Variants of a nanobody against bovine interferon beta-2

The target was interferon beta-2 from Bos taurus, an antiviral cytokine. The nanobody was modelled against a largely helical site, where a row of glutamates lay beside aromatic and aliphatic side chains and a short loop.

Target sequence: RSYSLLRFQQRRSLALCQKLLRQLPSTPQHCLEARMDFQMPEEMKQAQQFQKEDAILVIYEMLQQIFNILTRDFSSTGWSETIIEDLLEELYEQMNHLEPIQKEIMQKQNSTMGDTTVLHLRKYYFNLVQYLKSKEYNRCAWTVVRVQILRNFSFLTRLTGYLRE

Starting nanobody: QLQLQESGPGLVKPSETLSLTCTVSGGSSSRVFALVGWIRQPPGKGLEWIGHIFANGGTNYNPSLENRVTISVDTSKNQFSLKLSSVTAADTAVYYCARLSLASIDSSKPRIKYRGQGTLVTVSS

The two are predicted to dock like this:
């Protein structure tokens, strides 16, 4: 199966998502204590070693997790509902494009390296959600999470580049 | 042009089940199913949220209706549906299918992004 159209569509969508997320207000100065760094799974440093099918599974999981985070209560931030809605629609559309391919991959064969990476990603995103909960979804916690999501989009863009051929 | 269209019987007898279908057509119709739901307006009253369903199957229903309401999706037909059981005259209303805003600031009153023109359902003997 050719992934060229998927790669092009995903890269354009991710660029739009980054643009939308950057339009949200920057971190207020009083949020200095909210500078937390969440480490992505170690496997992400070796993403060029993913088989194309494993990369698709990882991309799909990350998009789902980001979607789930952005549907949570961001009212404390004063962020534009329109910007978040546009972000969520882009994420949903890209998950729709990936879903039949992801189902085909899961149906045909095992994906042992992808399975481990997905489990580690789920833990990473679980920790992001627990952080938001522990801070009662306050404005500063959301700015930390926004930075993490921006980093996630940058990584996703690089990972879609590996879908050549 | 995106379009949501309600269909179903306009008259339902008391104690029976009200069943409505929303057919989605036009461009970007696939994006509609991210979050869909049903709203109604009883005569002389404001809009009342009935419930909604996310693409992953998660449902939220109005607590006053939740034991009588089922919302389901059939993406292969570009349709979603409402079933409301054990109806009474109080269920007479104009029913609207809708695509609801994904951005959640107040989960008790999701905003409408798109809706159909509405269909009157009368519960009467």
């Amino acid at each position: 199966r050719s992934y060229s159209l998927l790669r092009f569509q995903q890269r354009r969508s991710l660029a739009l998502c980054q643009k939308l997320l950057r339009q949200l207000p920057s971190t207020p100065q009083h949020c200095l204590e909210a500078r937390m760094d969440f480490q992505m799974p170690e496997e992400m440093k070796q993403a060029q070693q993913f088989q194309k099918e494993d990369a698709i599974l990882v991309i799909y999981e990350m998009l789902q997790q980001i979607f789930n985070i952005l549907t949570r209560d961001f009212s404390s931030t004063g962020w534009s509902e329109t910007i978040i809605e546009d972000l969520l629609e882009e994420l949903y559309e890209q998950m729709n494009h990936l879903e039949p391919i992801q189902k085909e991959i899961m149906q045909k064969q095992n994906s042992t390296m992808g399975d481990t990476t997905v489990l580690h990603l789920r833990k990473y995103y679980f920790n992001l959600v627990q952080y938001l909960k522990s801070k009662e979804y306050n404005r500063c916690a959301w700015t930390v999470v926004r930075v993490q999501i921006l980093r996630n989009f940058s990584f996703l863009t690089r990972l879609t580049g590996y879908l050549r051929e | 042009q995106l379009q949501l269209q309600e269909s179903g019987p306009g008259l339902v007898k008391p104690s029976e089940t009200l069943s409505l279908t929303c057919t989605v057509s036009g461009g970007s119709s696939s994006r509609v199913f991210a979050l869909v739901g049903w709203i109604r307006q009883p005569p002389g009253k404001g809009l009342e949220w009935i419930g909604h369903i996310f693409a992953n199957g998660g449902t939220n229903y109005n607590p006053s209706l939740e034991n009588r309401v089922t919302i389901s999706v059939d993406t292969s037909k570009n349709q979603f549906s409402l079933k409301l059981s054990s109806v009474t005259a109080a269920d007479t209303a104009v029913y609207y299918c809708a695509r609801l805003s994904l951005a959640s600031i107040d989960s008790s009153k999701p905003r409408i992004k798109y809706r159909g023109q509405g269909t009157l359902v009368t519960v009467s003997s």

Every structure and outcome here reflects a computed view of the interface, not a laboratory measurement. Numbering is sequential along each chain and follows no antibody scheme.

At the start, CDR3 set L102, A103 and I105 against a target surface that included F67, F74, I84 and L88. The binder's R31, R99, R111 and K113 formed salt bridges along the target's acidic row of E81, E85, E89, E90 and E93, while its A34 and A55 touched target Y92. Each variant was built on and compared with the best design so far, called the reference.

1. Carrying G58N and S107Q, the binder was predicted to attach with about equal firmness. Neither position 58 in CDR2 nor 107 in CDR3 made a consistent target contact, before or after. Elsewhere, binder F54 gained target F67 and T71, while L102 left F67 and R31 lost its salt bridge to target E90. The starting design remained the reference.

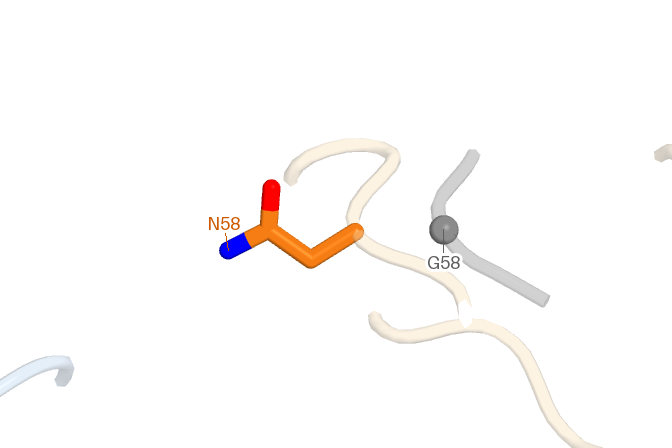
G58N is shown with the old side chain gray and the new one orange; target residues, blue in close-ups, are too distant to be drawn here. In every panel, a dashed line is a polar contact in that particular model; only those that persist from model to model count as bonds in the text.

2. With F33M, the modelled binder held the target less firmly. This CDR1 residue only grazed target Y92 as either phenylalanine or methionine, so its direct contacts did not explain the loss. The ring may have helped support the binding loops, since binder R31 shifted its packing from target E93 to E90 and L102 lost target F67. F33 was retained.

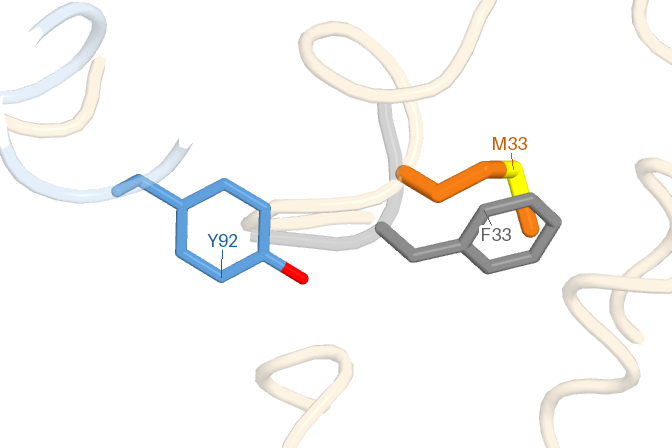
F33M is shown beside target Y92.

3. The CDR3 pair A103M and I105W seemed to hurt predicted binding. A103 had fitted against target F74, E81, I84 and E85, with a backbone hydrogen bond to E85, whereas methionine kept only F74 and E81. Tryptophan at 105 lay on target T71 instead of F74 and S75, and binder K113 lost its salt bridge to E85. The added bulk probably displaced the loop, though neither replacement could be blamed alone. Both were dropped.

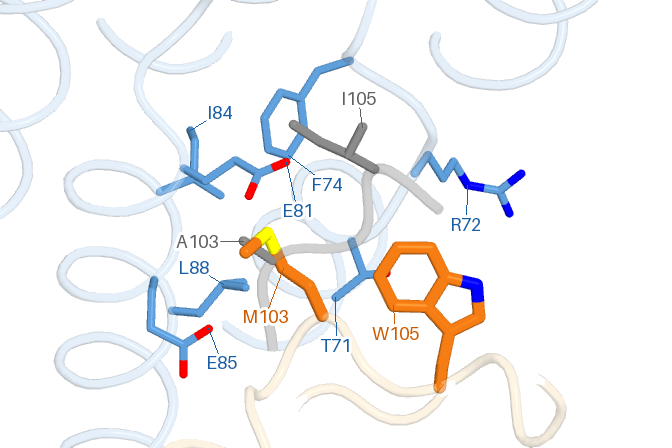
A103M and I105W are shown with target T71, R72, F74, E81, I84, E85 and L88.

4. The computed verdict on L102N was greatly reduced binding. Leucine had lain against target F67, E85, L88 and E89, with its backbone hydrogen-bonded to E85. With asparagine, the binder could no longer be placed reliably. A polar amide was presumably a poor substitute for a hydrocarbon beside F67 and L88, and leucine stayed.

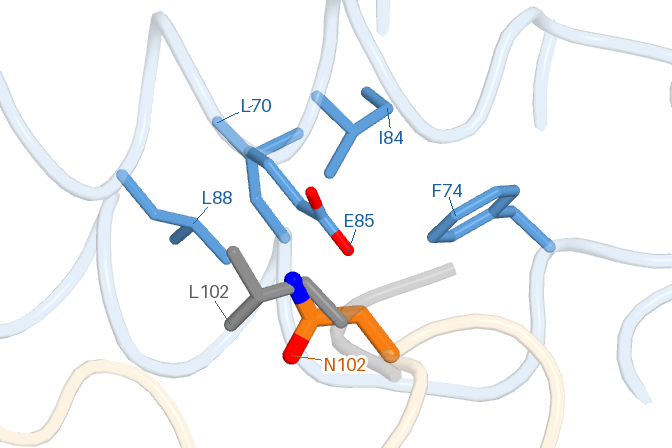
L102N is shown with the old binder laid onto the new pose, near target L70, F74, I84, E85 and L88.

5. Carrying S104H, the binder was expected to attach about as firmly as the reference. This CDR3 serine only brushed target T71, and histidine did little more against T71 and R72, suggesting a peripheral position. Binder S101 lost its hydrogen bond to target E85 and I105 gained target D73, with no evident net effect. The replacement was not kept.

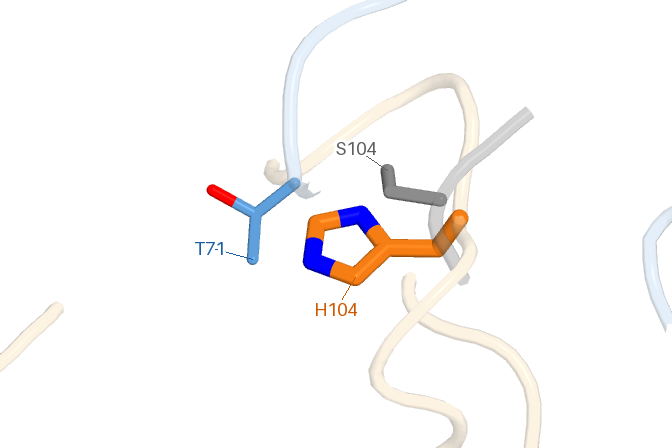
S104H is shown next to target T71.

6. With A55W and L102Y, the binder held the target far less firmly in the prediction. A55 in CDR2 had touched target Y92, and L102 had sat between target F67 and the helix bearing L88. No dependable pose remained from which to read new contacts. Tyrosine may have been too large for the leucine's space, but its effect could not be separated from the tryptophan's. Neither went forward.

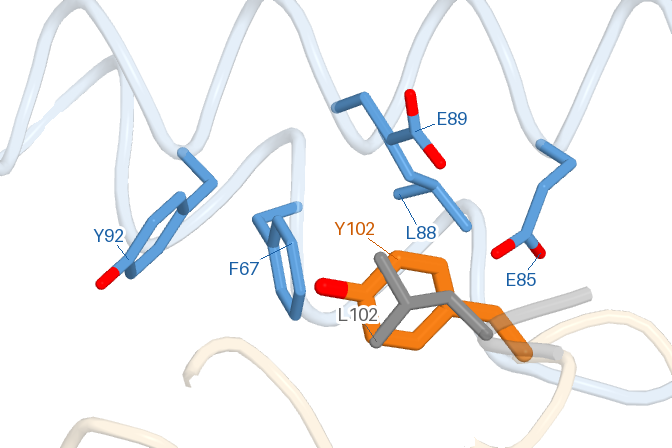
L102Y is shown among target F67, E85, L88, E89 and Y92.

7. R99Y appeared to hurt modelled binding severely. The CDR3 arginine had formed salt bridges with target E85 and E89, a helical turn apart, and the tyrosine variant had no convincing placement on the target. A neutral ring cannot offset neighbouring carboxylates as a guanidinium group can, which likely contributed to the loss. The reference kept R99.

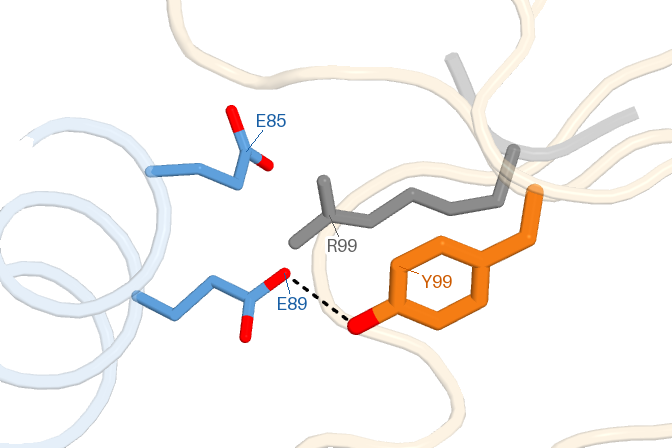
R99Y is shown with target E85 and E89.

8. The verdict on D106N was improved binding in the model. The CDR3 aspartate had no stable partner on the target, whereas asparagine hydrogen-bonded to the backbone of target T71. An amide can donate a hydrogen bond where a carboxylate cannot, and shedding a negative charge near an acidic site may also have helped. Although binder L102 lost its packing against target E89, this variant became the reference.

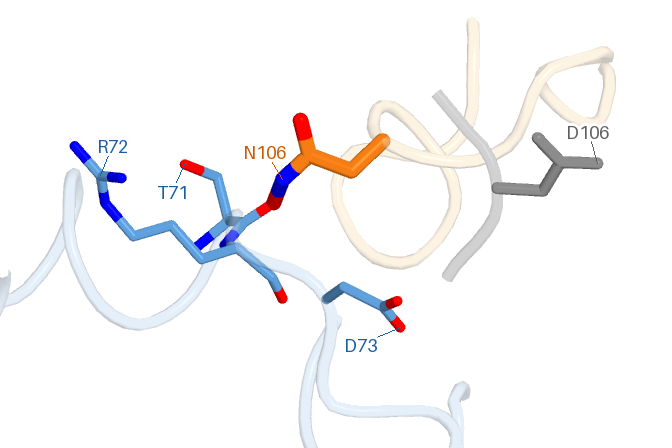
D106N is shown with the old binder laid onto the new pose, beside target T71, R72 and D73.

9. Carrying A55M and R99Y, the binder was predicted to attach less firmly. Methionine touched target Y92 as alanine had, while tyrosine gave up the salt bridges to target E85 and E89 and only skimmed E89. New contacts elsewhere, including binder F54 on target F67, did not compensate. Given variant 7, the missing arginine was the likelier cause, and both replacements were discarded.

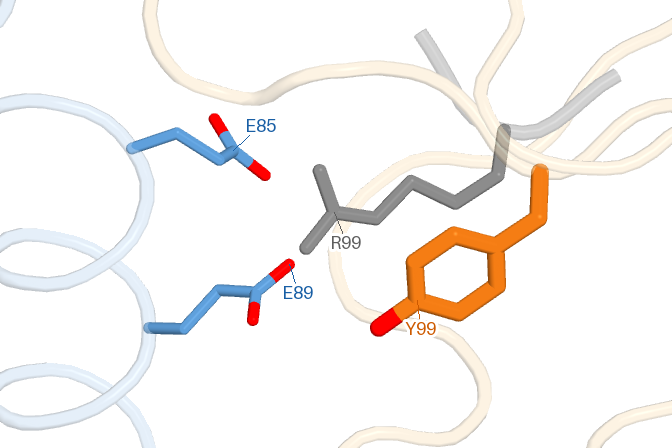
The R99Y replacement in this pair is shown beside target E85 and E89.

10. With S107R and I112V, both in CDR3, the modelled binder held the target slightly more firmly. Where serine had made no lasting contact, arginine reached target F74 and S75 and formed a salt bridge with E81. Position 112 had no regular target partner in either form. The visible gain was therefore at 107, although the pair did not establish which replacement helped. Both entered the reference alongside D106N.

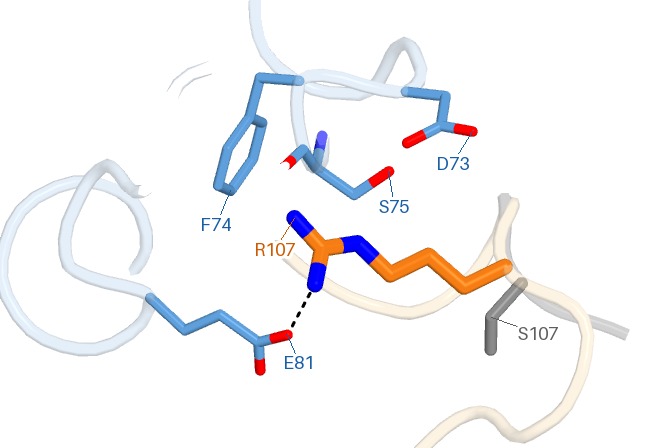
S107R is shown with target D73, F74, S75 and E81.

11. S104T and R107E together seemed not to matter for predicted binding. Threonine, like serine in the reference, only grazed target E81. Glutamate at 107 lost the arginine's packing and salt bridge and put a like charge near E81. Meanwhile, binder N106 exchanged its hydrogen bond for packing against target R72 and D73, and I105 gained target T71. Either these adjustments compensated or the salt bridge had been worth little. The reference stood.

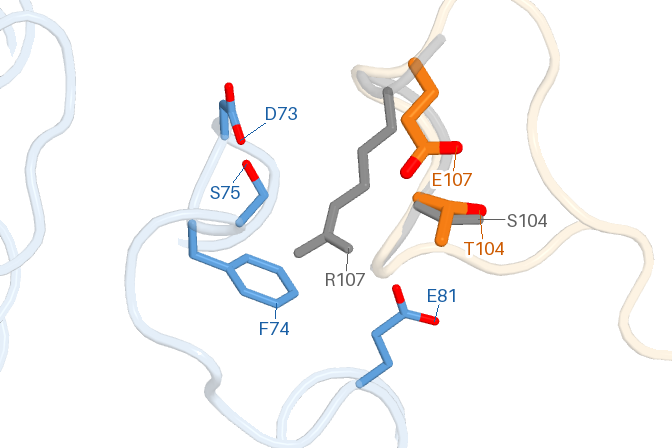
R107E and S104T are shown with target D73, F74, S75 and E81.

12. For K113P, the computed verdict was reduced binding. The CDR3 lysine had rested against target E85 and paired its charge with both E85 and E89, whereas proline made no sustained contact. As at position 99, removing a positive partner for these glutamates appeared costly, though proline may also have distorted the backbone. K113 was kept.

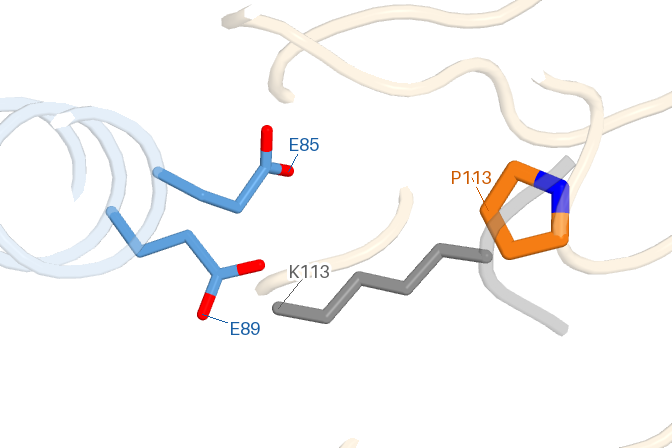
K113P is shown near target E85 and E89.

13. Carrying R111K, the binder was expected to attach with much the same firmness. Lysine preserved the salt bridge from this CDR3 position to target E81, so the two basic side chains looked interchangeable here. The reference retained arginine.

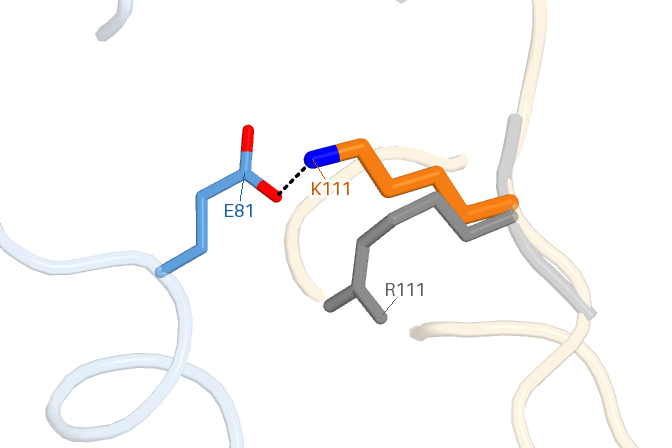
R111K is shown beside target E81.

14. With R31V, the binder held the target about as firmly in the model. In the reference, this CDR1 arginine formed salt bridges with target E89 and E90, whereas valine packed against E89, Y92 and E93. Among other shifts, binder S30 gained a hydrogen bond to target N96 and A55 lost Y92. Packing may have substituted for charge pairing, or those bridges may have added little. Valine was not adopted.

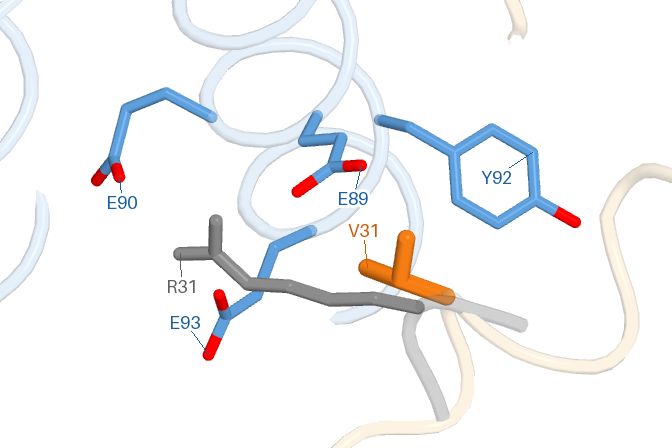
R31V is shown with target E89, E90, Y92 and E93.

15. A55Y seemed to help predicted binding slightly. Alanine had reached only target Y92, but tyrosine spanned F67, Y92 and M95, and its binder neighbour F54 also settled onto F67. An aromatic ring plausibly covered this hydrophobic patch better than a methyl group. There were losses too, including the salt bridge from binder R31 to target E89. A55Y was added to the reference.

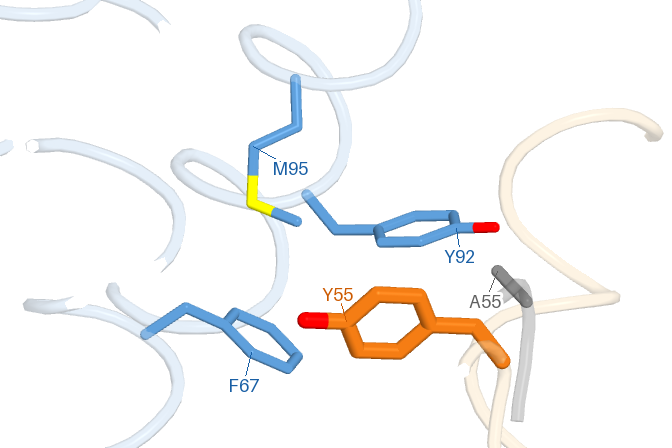
A55Y is shown with target F67, Y92 and M95.

16. The predicted verdict on R111F was essentially unchanged binding. Phenylalanine gave up the salt bridge to target E81 and scarcely reached that residue. Binder R31 regained target E89 and S30 hydrogen-bonded to target E93, while Y55 lost target M95 and N106 lost target T71 and R72. The charge at 111 looked dispensable, perhaps because binder R107 also paired with E81. The reference was left as it was.

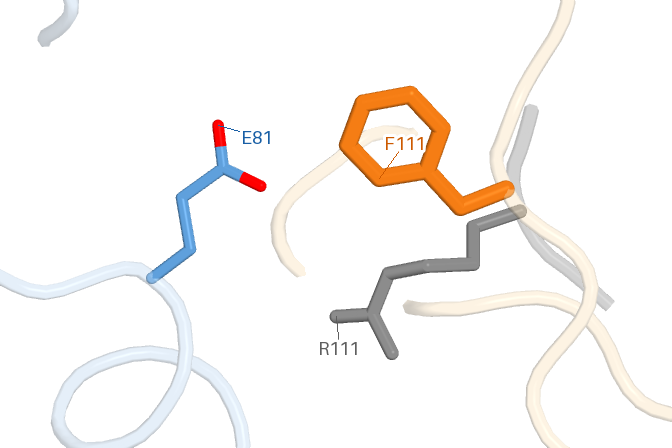
R111F is shown next to target E81.

The best design overall was variant 15, carrying A55Y, D106N, S107R and I112V. Its interface was modelled with confidence, and its predicted binding was far better than that of the start.

Final nanobody: QLQLQESGPGLVKPSETLSLTCTVSGGSSSRVFALVGWIRQPPGKGLEWIGHIFYNGGTNYNPSLENRVTISVDTSKNQFSLKLSSVTAADTAVYYCARLSLASINRSKPRVKYRGQGTLVTVSS

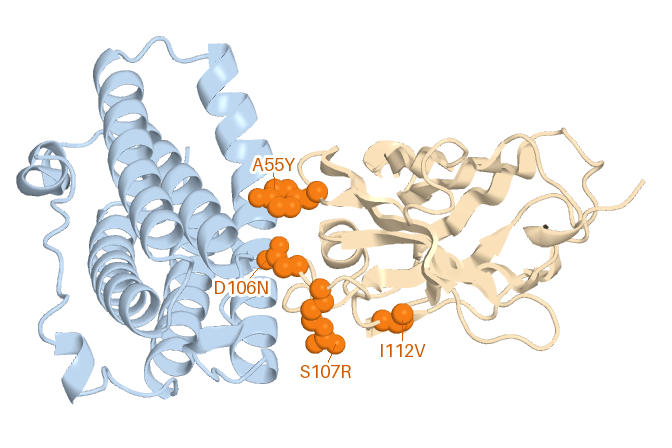
The whole final complex is shown with the target pale blue, the binder pale orange and the side chains that differ from the start as orange spheres.

Against this target, the predictions favored a compact hydrophobic stretch of CDR3 flanked by positive charge. Binder L102 and A103 covered target F67, F74, I84 and L88 and hydrogen-bonded through their backbone to E85, while R99 and K113 both paired with target E85 and E89. Around that core, they favored a neutral amide at binder position 106 for the backbone of target T71 and, more modestly, tyrosine at 55 for target F67, Y92 and M95. Arginine at 107 with valine at 112 added a little.

Not every salt bridge counted equally, since binder positions 31, 107 and 111 gave up their positive charge in variants with no clear predicted cost. Position 104 was also tolerant. The changes to avoid, by these predictions, were a polar residue such as asparagine at 102, tyrosine or proline in place of the basic residues at 99 and 113 respectively, methionine in place of F33, and the bulky pairs tried at 103 and 105 and at 55 and 102.